# Reshaping a minibinder against a beta-hydroxyacyl-ACP dehydratase

The target, a beta-hydroxyacyl-ACP dehydratase from Bacteroidales: MLLKDKFFQVLHEEKVSSNEAVYLCELKADCDVYAGHFPGKPVSPGVCNIEMIRECAEMLVGQDLLIDTIKQCRLTAVASPAVCPKVDVRVMVARVEGTDSYNIIASIADASTSYMEMKATLKVKE

The starting binder, 63 residues long: QLSPYAIGVFNTIKYSILISKRQRSPKMKQFYIDQMRGAASSIKDEKERKLALDAVDRFEKEN

The predicted pose of the binder on its target:
Amino acid sequence: MLLKDKFFQVLHEEKVSSNEAVYLCELKADCDVYAGHFPGKPVSPGVCNIEMIRECAEMLVGQDLLIDTIKQCRLTAVASPAVCPKVDVRVMVARVEGTDSYNIIASIADASTSYMEMKATLKVKE
Amino acid sequence: QLSPYAIGVFNTIKYSILISKRQRSPKMKQFYIDQMRGAASSIKDEKERKLALDAVDRFEKEN
Repeated sequence: MLLKDKFFQVLHEEKVSSNEAVYLCELKADCDVYAGHFPGKPVSPGVCNIEMIRECAEMLVGQDLLIDTIKQCRLTAVASPAVCPKVDVRVMVARVEGTDSYNIIASIADASTSYMEMKATLKVKE
Repeated sequence: QLSPYAIGVFNTIKYSILISKRQRSPKMKQFYIDQMRGAASSIKDEKERKLALDAVDRFEKEN
């Protein structure tokens, strides 16, 4: 995985079912992605949030996954280790029967704020 | 020497490139290239903005 243990760390997994989990994640303030921008005001890039969701989906499914299509991606607030050091990454997957594809609904949020909502199609790599 | 803001944009581009290289489809590769170009375009300093946009253009041409 590219981002796990660099950009975010999984503190806890609540596996609701084989198709749904909530990952309590810590955003790592020491990630080099935060070097620069505004000193003292780190900003999590949207592309990193999307890849964090994909990596959580990989953990749930147990297979390497590629994003095939993003159907919807809504950035609802700016995430950062300074604003929301811990977030819940919720992933819900549904395998498309007879294929290697999954429909996913995912979110990044904490108790007070939603940061991202995404709907996509993922495919097993290989 | 890059400003702090531009350093952050180049780090965003670095991660976008790494993520983009995993993609199979031209559509998803283009999605990440578009995100890179958006970040580069947000740089206010003309010289730094040009450097960032040139980096995105080179990646797009080579991939």

The binder's first helix lies against target Asp32, Val33 and the loop around His37. Its second helix meets a hydrophobic patch formed by target Val47, Ile50, Ile67 and Ile70, beside the acidic Asp68.

All structures and outcomes here come from comparing computed predictions, not from measurement. Each candidate makes swaps in the best binder so far, called the incumbent, and is judged against it.

## Glutamine for Ser16, leucine for Gln23

Glutamine in place of Ser16, with leucine in place of Gln23, is a large predicted loss for binding. The original residues only graze target Val47 and Ile67, and the candidate cannot be placed reliably, so contacts leave the loss unexplained.

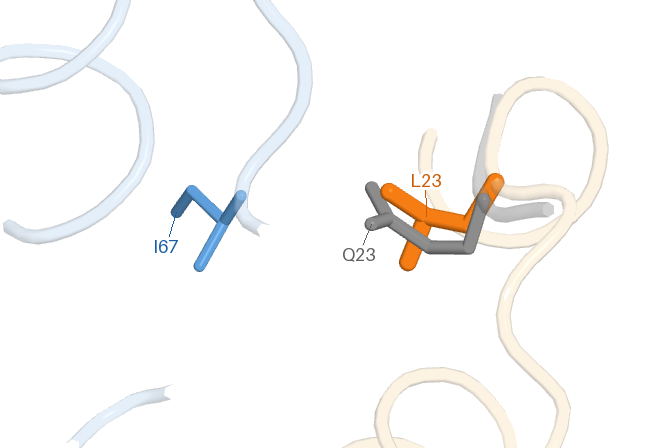
Leucine (orange) in place of Gln23 (gray), overlaid on the incumbent's pose beside target Ile67 (blue). Only one of the repeated predictions is pictured each time, with dashes for its possible hydrogen bonds; a bond that most other predictions lack is treated as absent in the text.

## Tyrosine for Ser16, arginine for Ile19

With tyrosine in place of Ser16 and arginine in place of Ile19, binding is expected to be far poorer. Ser16 brushes target Val47 and Ile19 rests against target Glu51. Larger residues may crowd this stretch, though no dependable pose shows it.

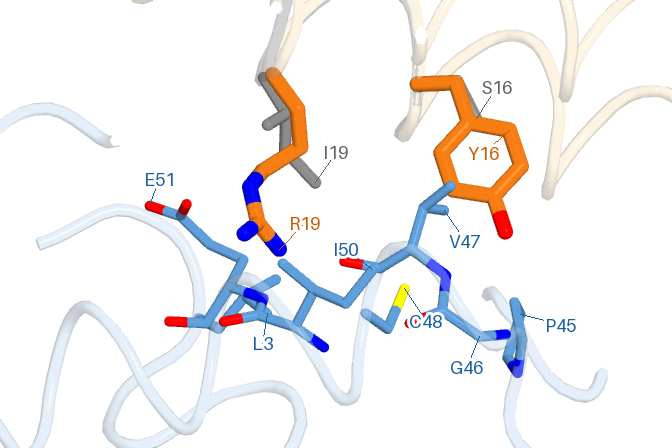
Tyr16 and Arg19 overlaid on the incumbent's pose near target Val47, Cys48 and Glu51.

## Asparagine for Val9, phenylalanine for Met28

Putting asparagine in place of Val9 and phenylalanine in place of Met28 badly hurts predicted binding, leaving the pose uncertain. Val9 hardly reaches target His37, whereas Met28 nestles against target Ile67, Asp68 and Ile70, where a rigid ring may fit less well.

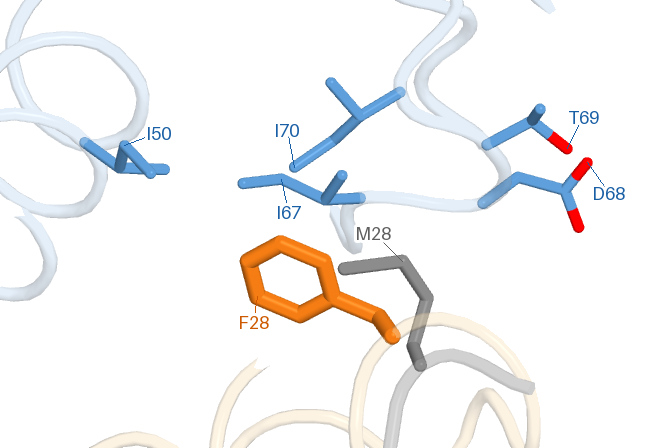
Phenylalanine in place of Met28, near target Ile50, Ile67 and Ile70.

## Tyrosine for Gly8, alanine for Asn11

With tyrosine in place of Gly8 and alanine in place of Asn11, the modelled grip loosens sharply. Asn11's hydrogen bonds to the target backbone at Asp32 and Ala35 disappear. Gly8 skims the target's His37 loop, where a ring may lack room; the binder shifts, bringing both new residues against target Val47.

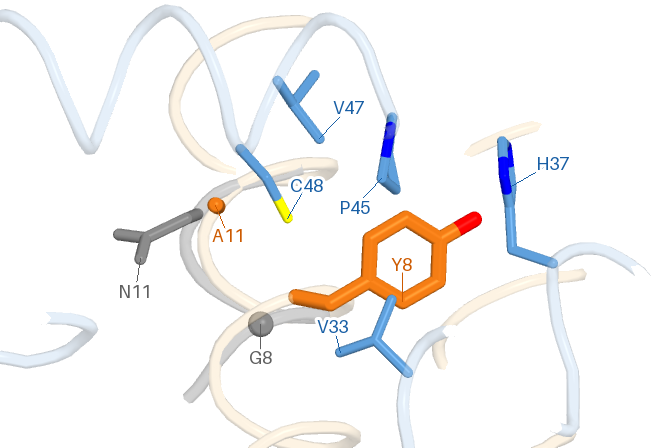
Tyr8 and Ala11 near target Val33, His37 and Val47, with the old binder overlaid on the new pose.

## Methionine for Leu18, lysine for Ser25

Methionine in place of Leu18 and lysine in place of Ser25 send predicted binding up. Met18 touches target Leu2, as leucine does. Ser25 scarcely reaches target Asp68, but Lys25 lies against it, forms a salt bridge, and hydrogen-bonds to its backbone and to target Thr69. A long, positive side chain suits this acidic spot and probably explains the gain, although binder Tyr15 also picks up target Cys31. Both swaps are carried forward.

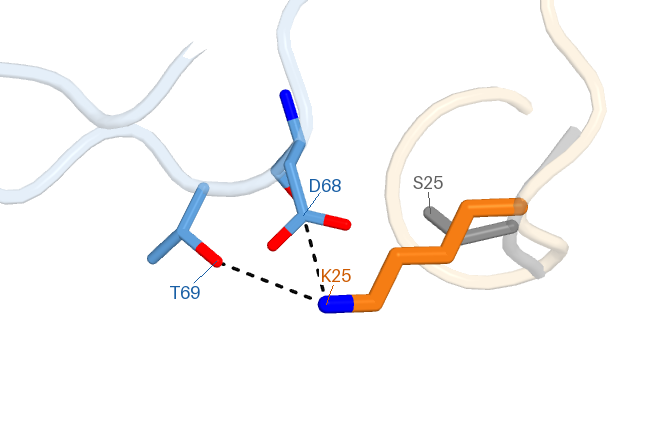
Lysine in place of Ser25, beside target Asp68 and Thr69.

## Leucine for Ile13, phenylalanine for Tyr32

With leucine in place of Ile13 and phenylalanine in place of Tyr32, predicted affinity falls steeply, and no trustworthy pose emerges. Ile13 has no lasting target contact and Tyr32 leans on target Val47, which does not explain why such conservative swaps cost so much.

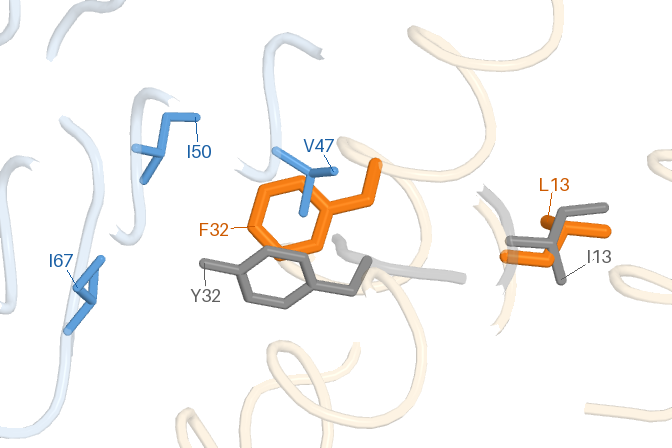
The Leu13 and Phe32 swaps, with target Val47, Ile50 and Ile67.

## Tryptophan for Tyr5, phenylalanine for Tyr15

Tryptophan in place of Tyr5, with phenylalanine in place of Tyr15, is a heavy loss for computed binding. Position 5 trades target His37 and Phe38 for Lys41, losing a backbone hydrogen bond. Phe15, lacking the hydroxyl, loses the hydrogen bond to target Asp32 and contact with target Lys6 and Cys48. Either swap could be responsible.

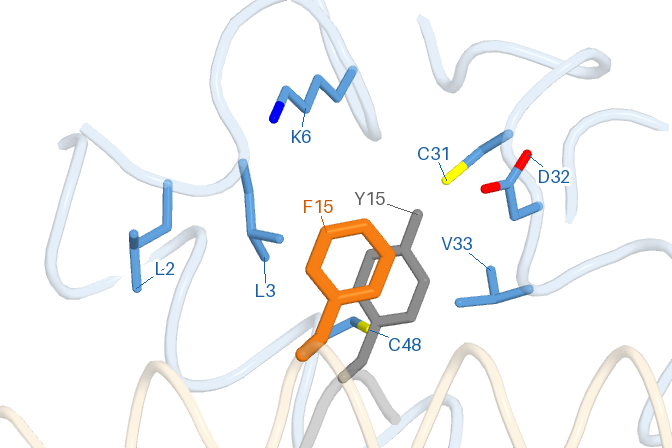
Phenylalanine in place of Tyr15, among target Leu3, Asp32 and Val33.

## Glycine for Tyr15, glutamine for Arg24

With glycine in place of Tyr15 and glutamine in place of Arg24, binding is expected to be much poorer. The candidate finds no convincing placement. Glycine removes a ring seated among target Leu3, Val33 and Cys48, while neutral glutamine cannot keep Arg24's salt bridge to target Glu126.

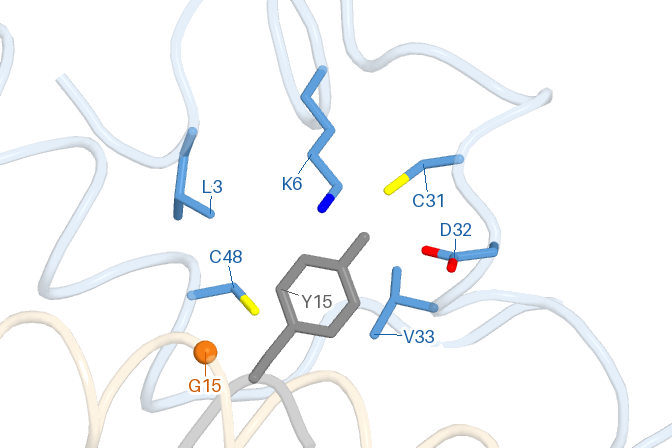
Glycine in place of Tyr15, overlaid on the incumbent's pose near target Leu3, Asp32 and Cys48.

## Alanine for Pro4, tyrosine for Arg22

Putting alanine in place of Pro4 and tyrosine in place of Arg22 severely hurts predicted binding. Pro4 shares a backbone hydrogen bond with target His37, and Arg22 forms a salt bridge with target Asp64. Losing rigidity or charge could matter, but the new pose is too uncertain to tell.

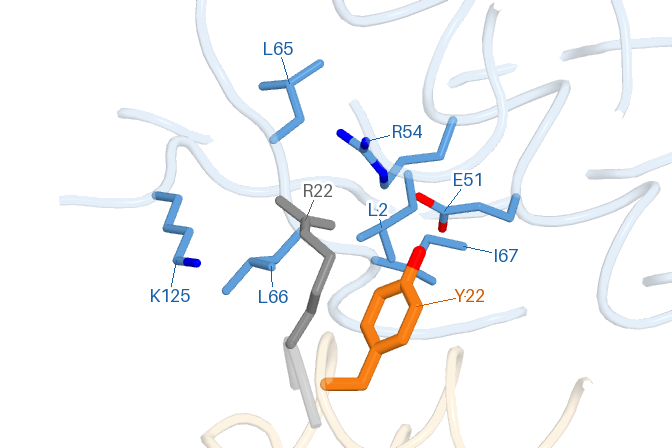
Tyrosine in place of Arg22, overlaid on the incumbent's pose near target Leu2, Glu51 and Arg54.

## Aspartate for Lys14, phenylalanine for Tyr15

With aspartate in place of Lys14 and phenylalanine in place of Tyr15, the modelled grip loosens greatly. Target Asp32 loses both its salt bridge to Lys14 and its hydrogen bond to Tyr15, and Asp14 makes no stable contact. Both Phe15 candidates fare badly, suggesting that the hydroxyl matters, though neither isolates it.

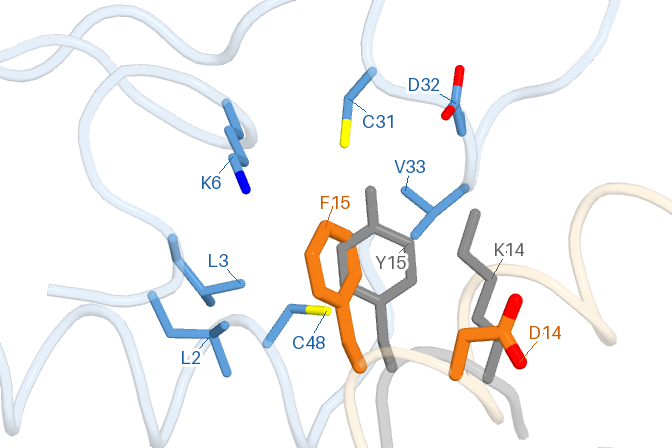
The Asp14 and Phe15 swaps, with target Lys6, Asp32 and Val33.

## Threonine for Ser16, methionine for Ile17

Threonine in place of Ser16 and methionine in place of Ile17 move predicted binding up. Thr16 settles against target Val47, which serine only brushes, and binder Arg22 gains contact with target Leu66. Position 17 has no steady target contact before or after, so threonine's extra methyl group, meeting a hydrophobic neighbor, is the likelier cause. Both swaps join the incumbent.

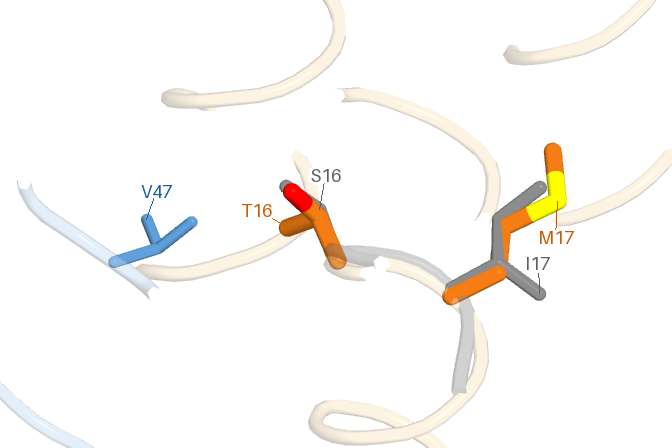
The Thr16 and Met17 swaps, with target Val47.

## Glutamine for Arg22, methionine for Gln23

With glutamine in place of Arg22 and methionine in place of Gln23, computed affinity falls sharply. Gln22 hydrogen-bonds to target Glu51 and Arg54 but gives up arginine's links to target Asp64, Leu65 and Leu66. Position 23 stays peripheral, while hydrogen bonds to the target backbone at His37 and Asp68 vanish. Arginine seems useful despite the nearby positive charges of target Arg54 and Lys125.

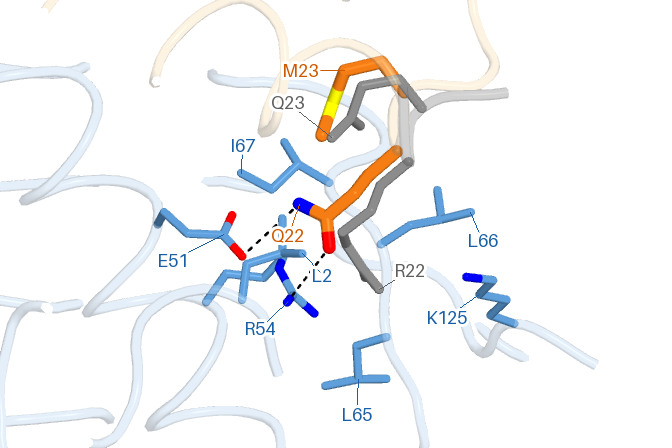
The Gln22 and Met23 swaps, with target Glu51, Arg54 and Ile67.

## Tyrosine for Gly8, glycine for Arg22

Tyrosine in place of Gly8, with glycine in place of Arg22, is a major predicted loss for binding. Gly22 keeps none of arginine's contacts, and Tyr8 meets target Leu2 in an altered pose. Both Tyr8 candidates reposition the binder, consistent with limited room beside the target's His37 loop.

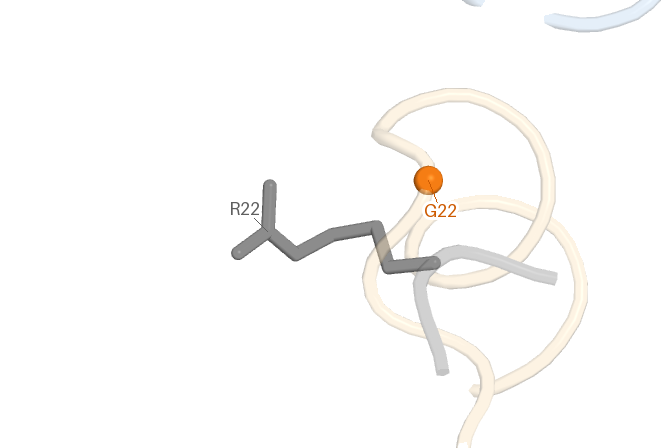
Glycine in place of Arg22, with the old binder overlaid on the new pose and no target residue close enough to draw.

## Valine for Thr16, glutamine for Met28

With valine in place of Thr16 and glutamine in place of Met28, binding is expected to be far poorer, and the pose is unresolved. Valine matches threonine's size beside target Val47, so suspicion falls on polar glutamine near target Ile67 and Ile70, although threonine's hydroxyl may also count.

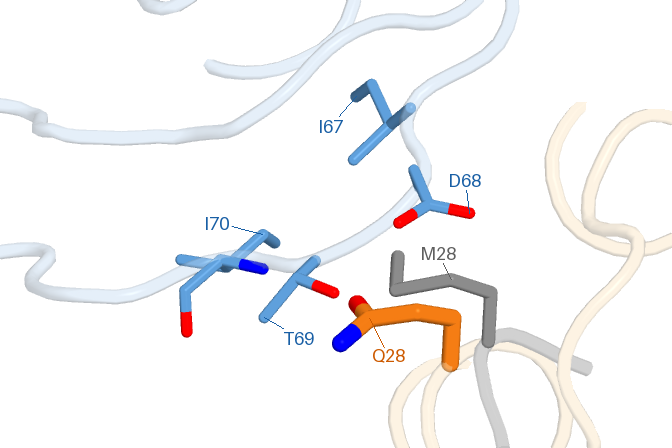
Glutamine in place of Met28, near target Ile67, Asp68 and Ile70.

## Phenylalanine for Asn11, tryptophan for Thr12

Putting phenylalanine in place of Asn11 and tryptophan in place of Thr12 greatly hurts modelled binding. Phe11 touches target Asp32 without asparagine's hydrogen bond, and Trp12 extends beyond target Pro45 to Val33 and Val47. Hydrogen bonds to the target backbone at His37 and Asp68 also break, suggesting that the bulk unseats the binder.

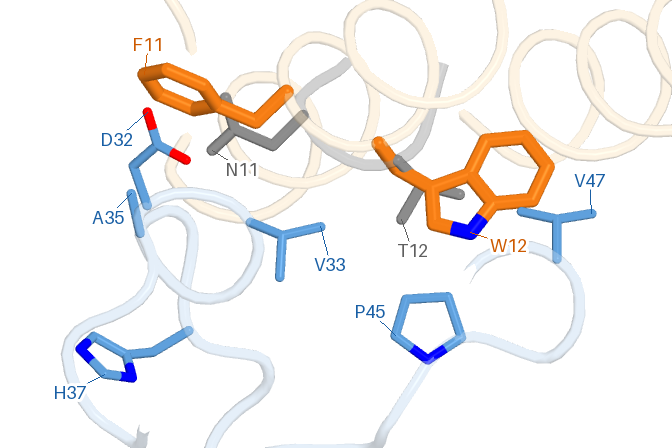
The Phe11 and Trp12 swaps, with target Asp32, Pro45 and Val47.

## Leucine for Arg24, tryptophan for Met28

With leucine in place of Arg24 and tryptophan in place of Met28, the predicted grip loosens drastically. Position 24 leaves target Leu66 for Asp68, Lys123 and a backbone hydrogen bond with Ile67. Trp28 keeps target Ile70 but trades Ile67 and Asp68 for Thr69. Binder Tyr5 and Ile19 gain contacts while Pro4, Ile7 and Asn11 lose some, so the disturbance apparently spreads across the interface.

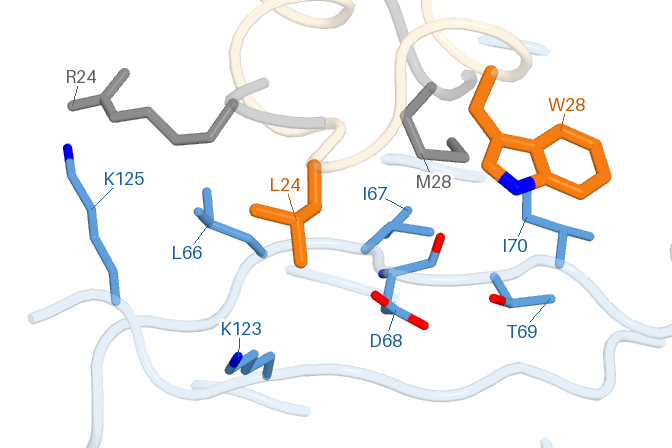
The Leu24 and Trp28 swaps, with target Ile67, Ile70 and Lys123.

## Threonine for Ile19, histidine for Phe31

Threonine in place of Ile19 and histidine in place of Phe31 send predicted binding far down. Ile19 rests on target Glu51, and Phe31 on target Ile50 and Ile70. Smaller, more polar residues probably weaken this packing, but no reliable pose confirms it.

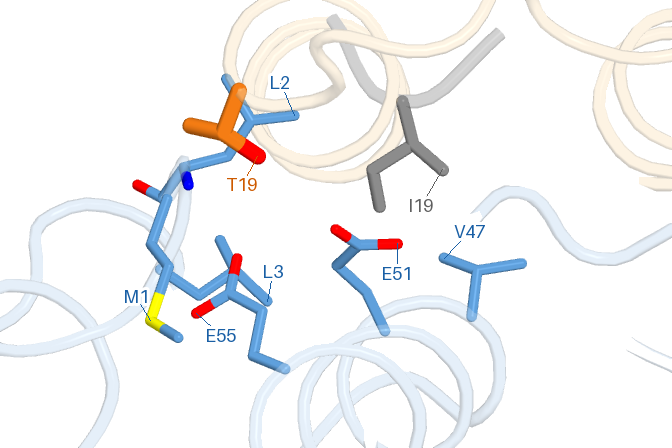
Threonine in place of Ile19, overlaid on the incumbent's pose near target Leu2, Val47 and Glu51.

## What this target wants

The best design carries Thr16, Met17, Met18 and Lys25, and is predicted, with a confident interface, to bind far better than the start.

Its sequence: QLSPYAIGVFNTIKYTMMISKRQRKPKMKQFYIDQMRGAASSIKDEKERKLALDAVDRFEKEN

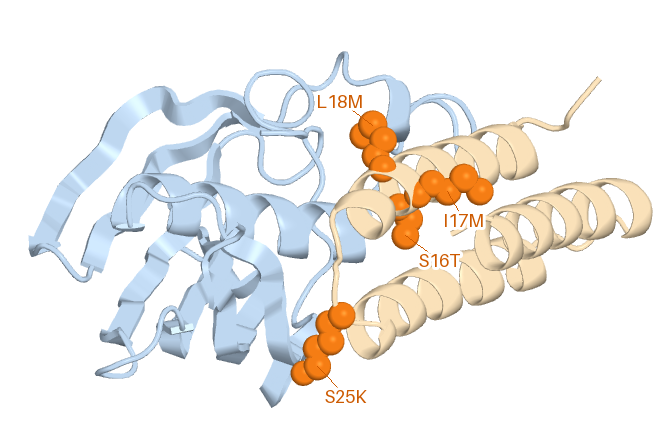
The final complex, with the target pale blue, the binder pale orange and the changed side chains as orange spheres.

The predictions favor polar anchors near both ends of the site. Binder Asn11, Lys14 and Tyr15 offer target Asp32 an amide, a positive charge and a hydroxyl-bearing ring, while binder Pro4 and Tyr5 hold the target's His37 loop. Long, positive side chains at binder positions 22 and 25 pair with target Asp64 and Asp68.

For the target's hydrophobic patch, they favor a compact threonine at binder position 16, a flexible methionine at 28 and the existing aromatic rings at 31 and 32. They disfavor candidates that remove the anchors, put large rings at 8, 11, 12, 16 or 28, or make 19, 28 or 31 more polar. Because every swap is tested alongside another, each single-position preference remains an inference.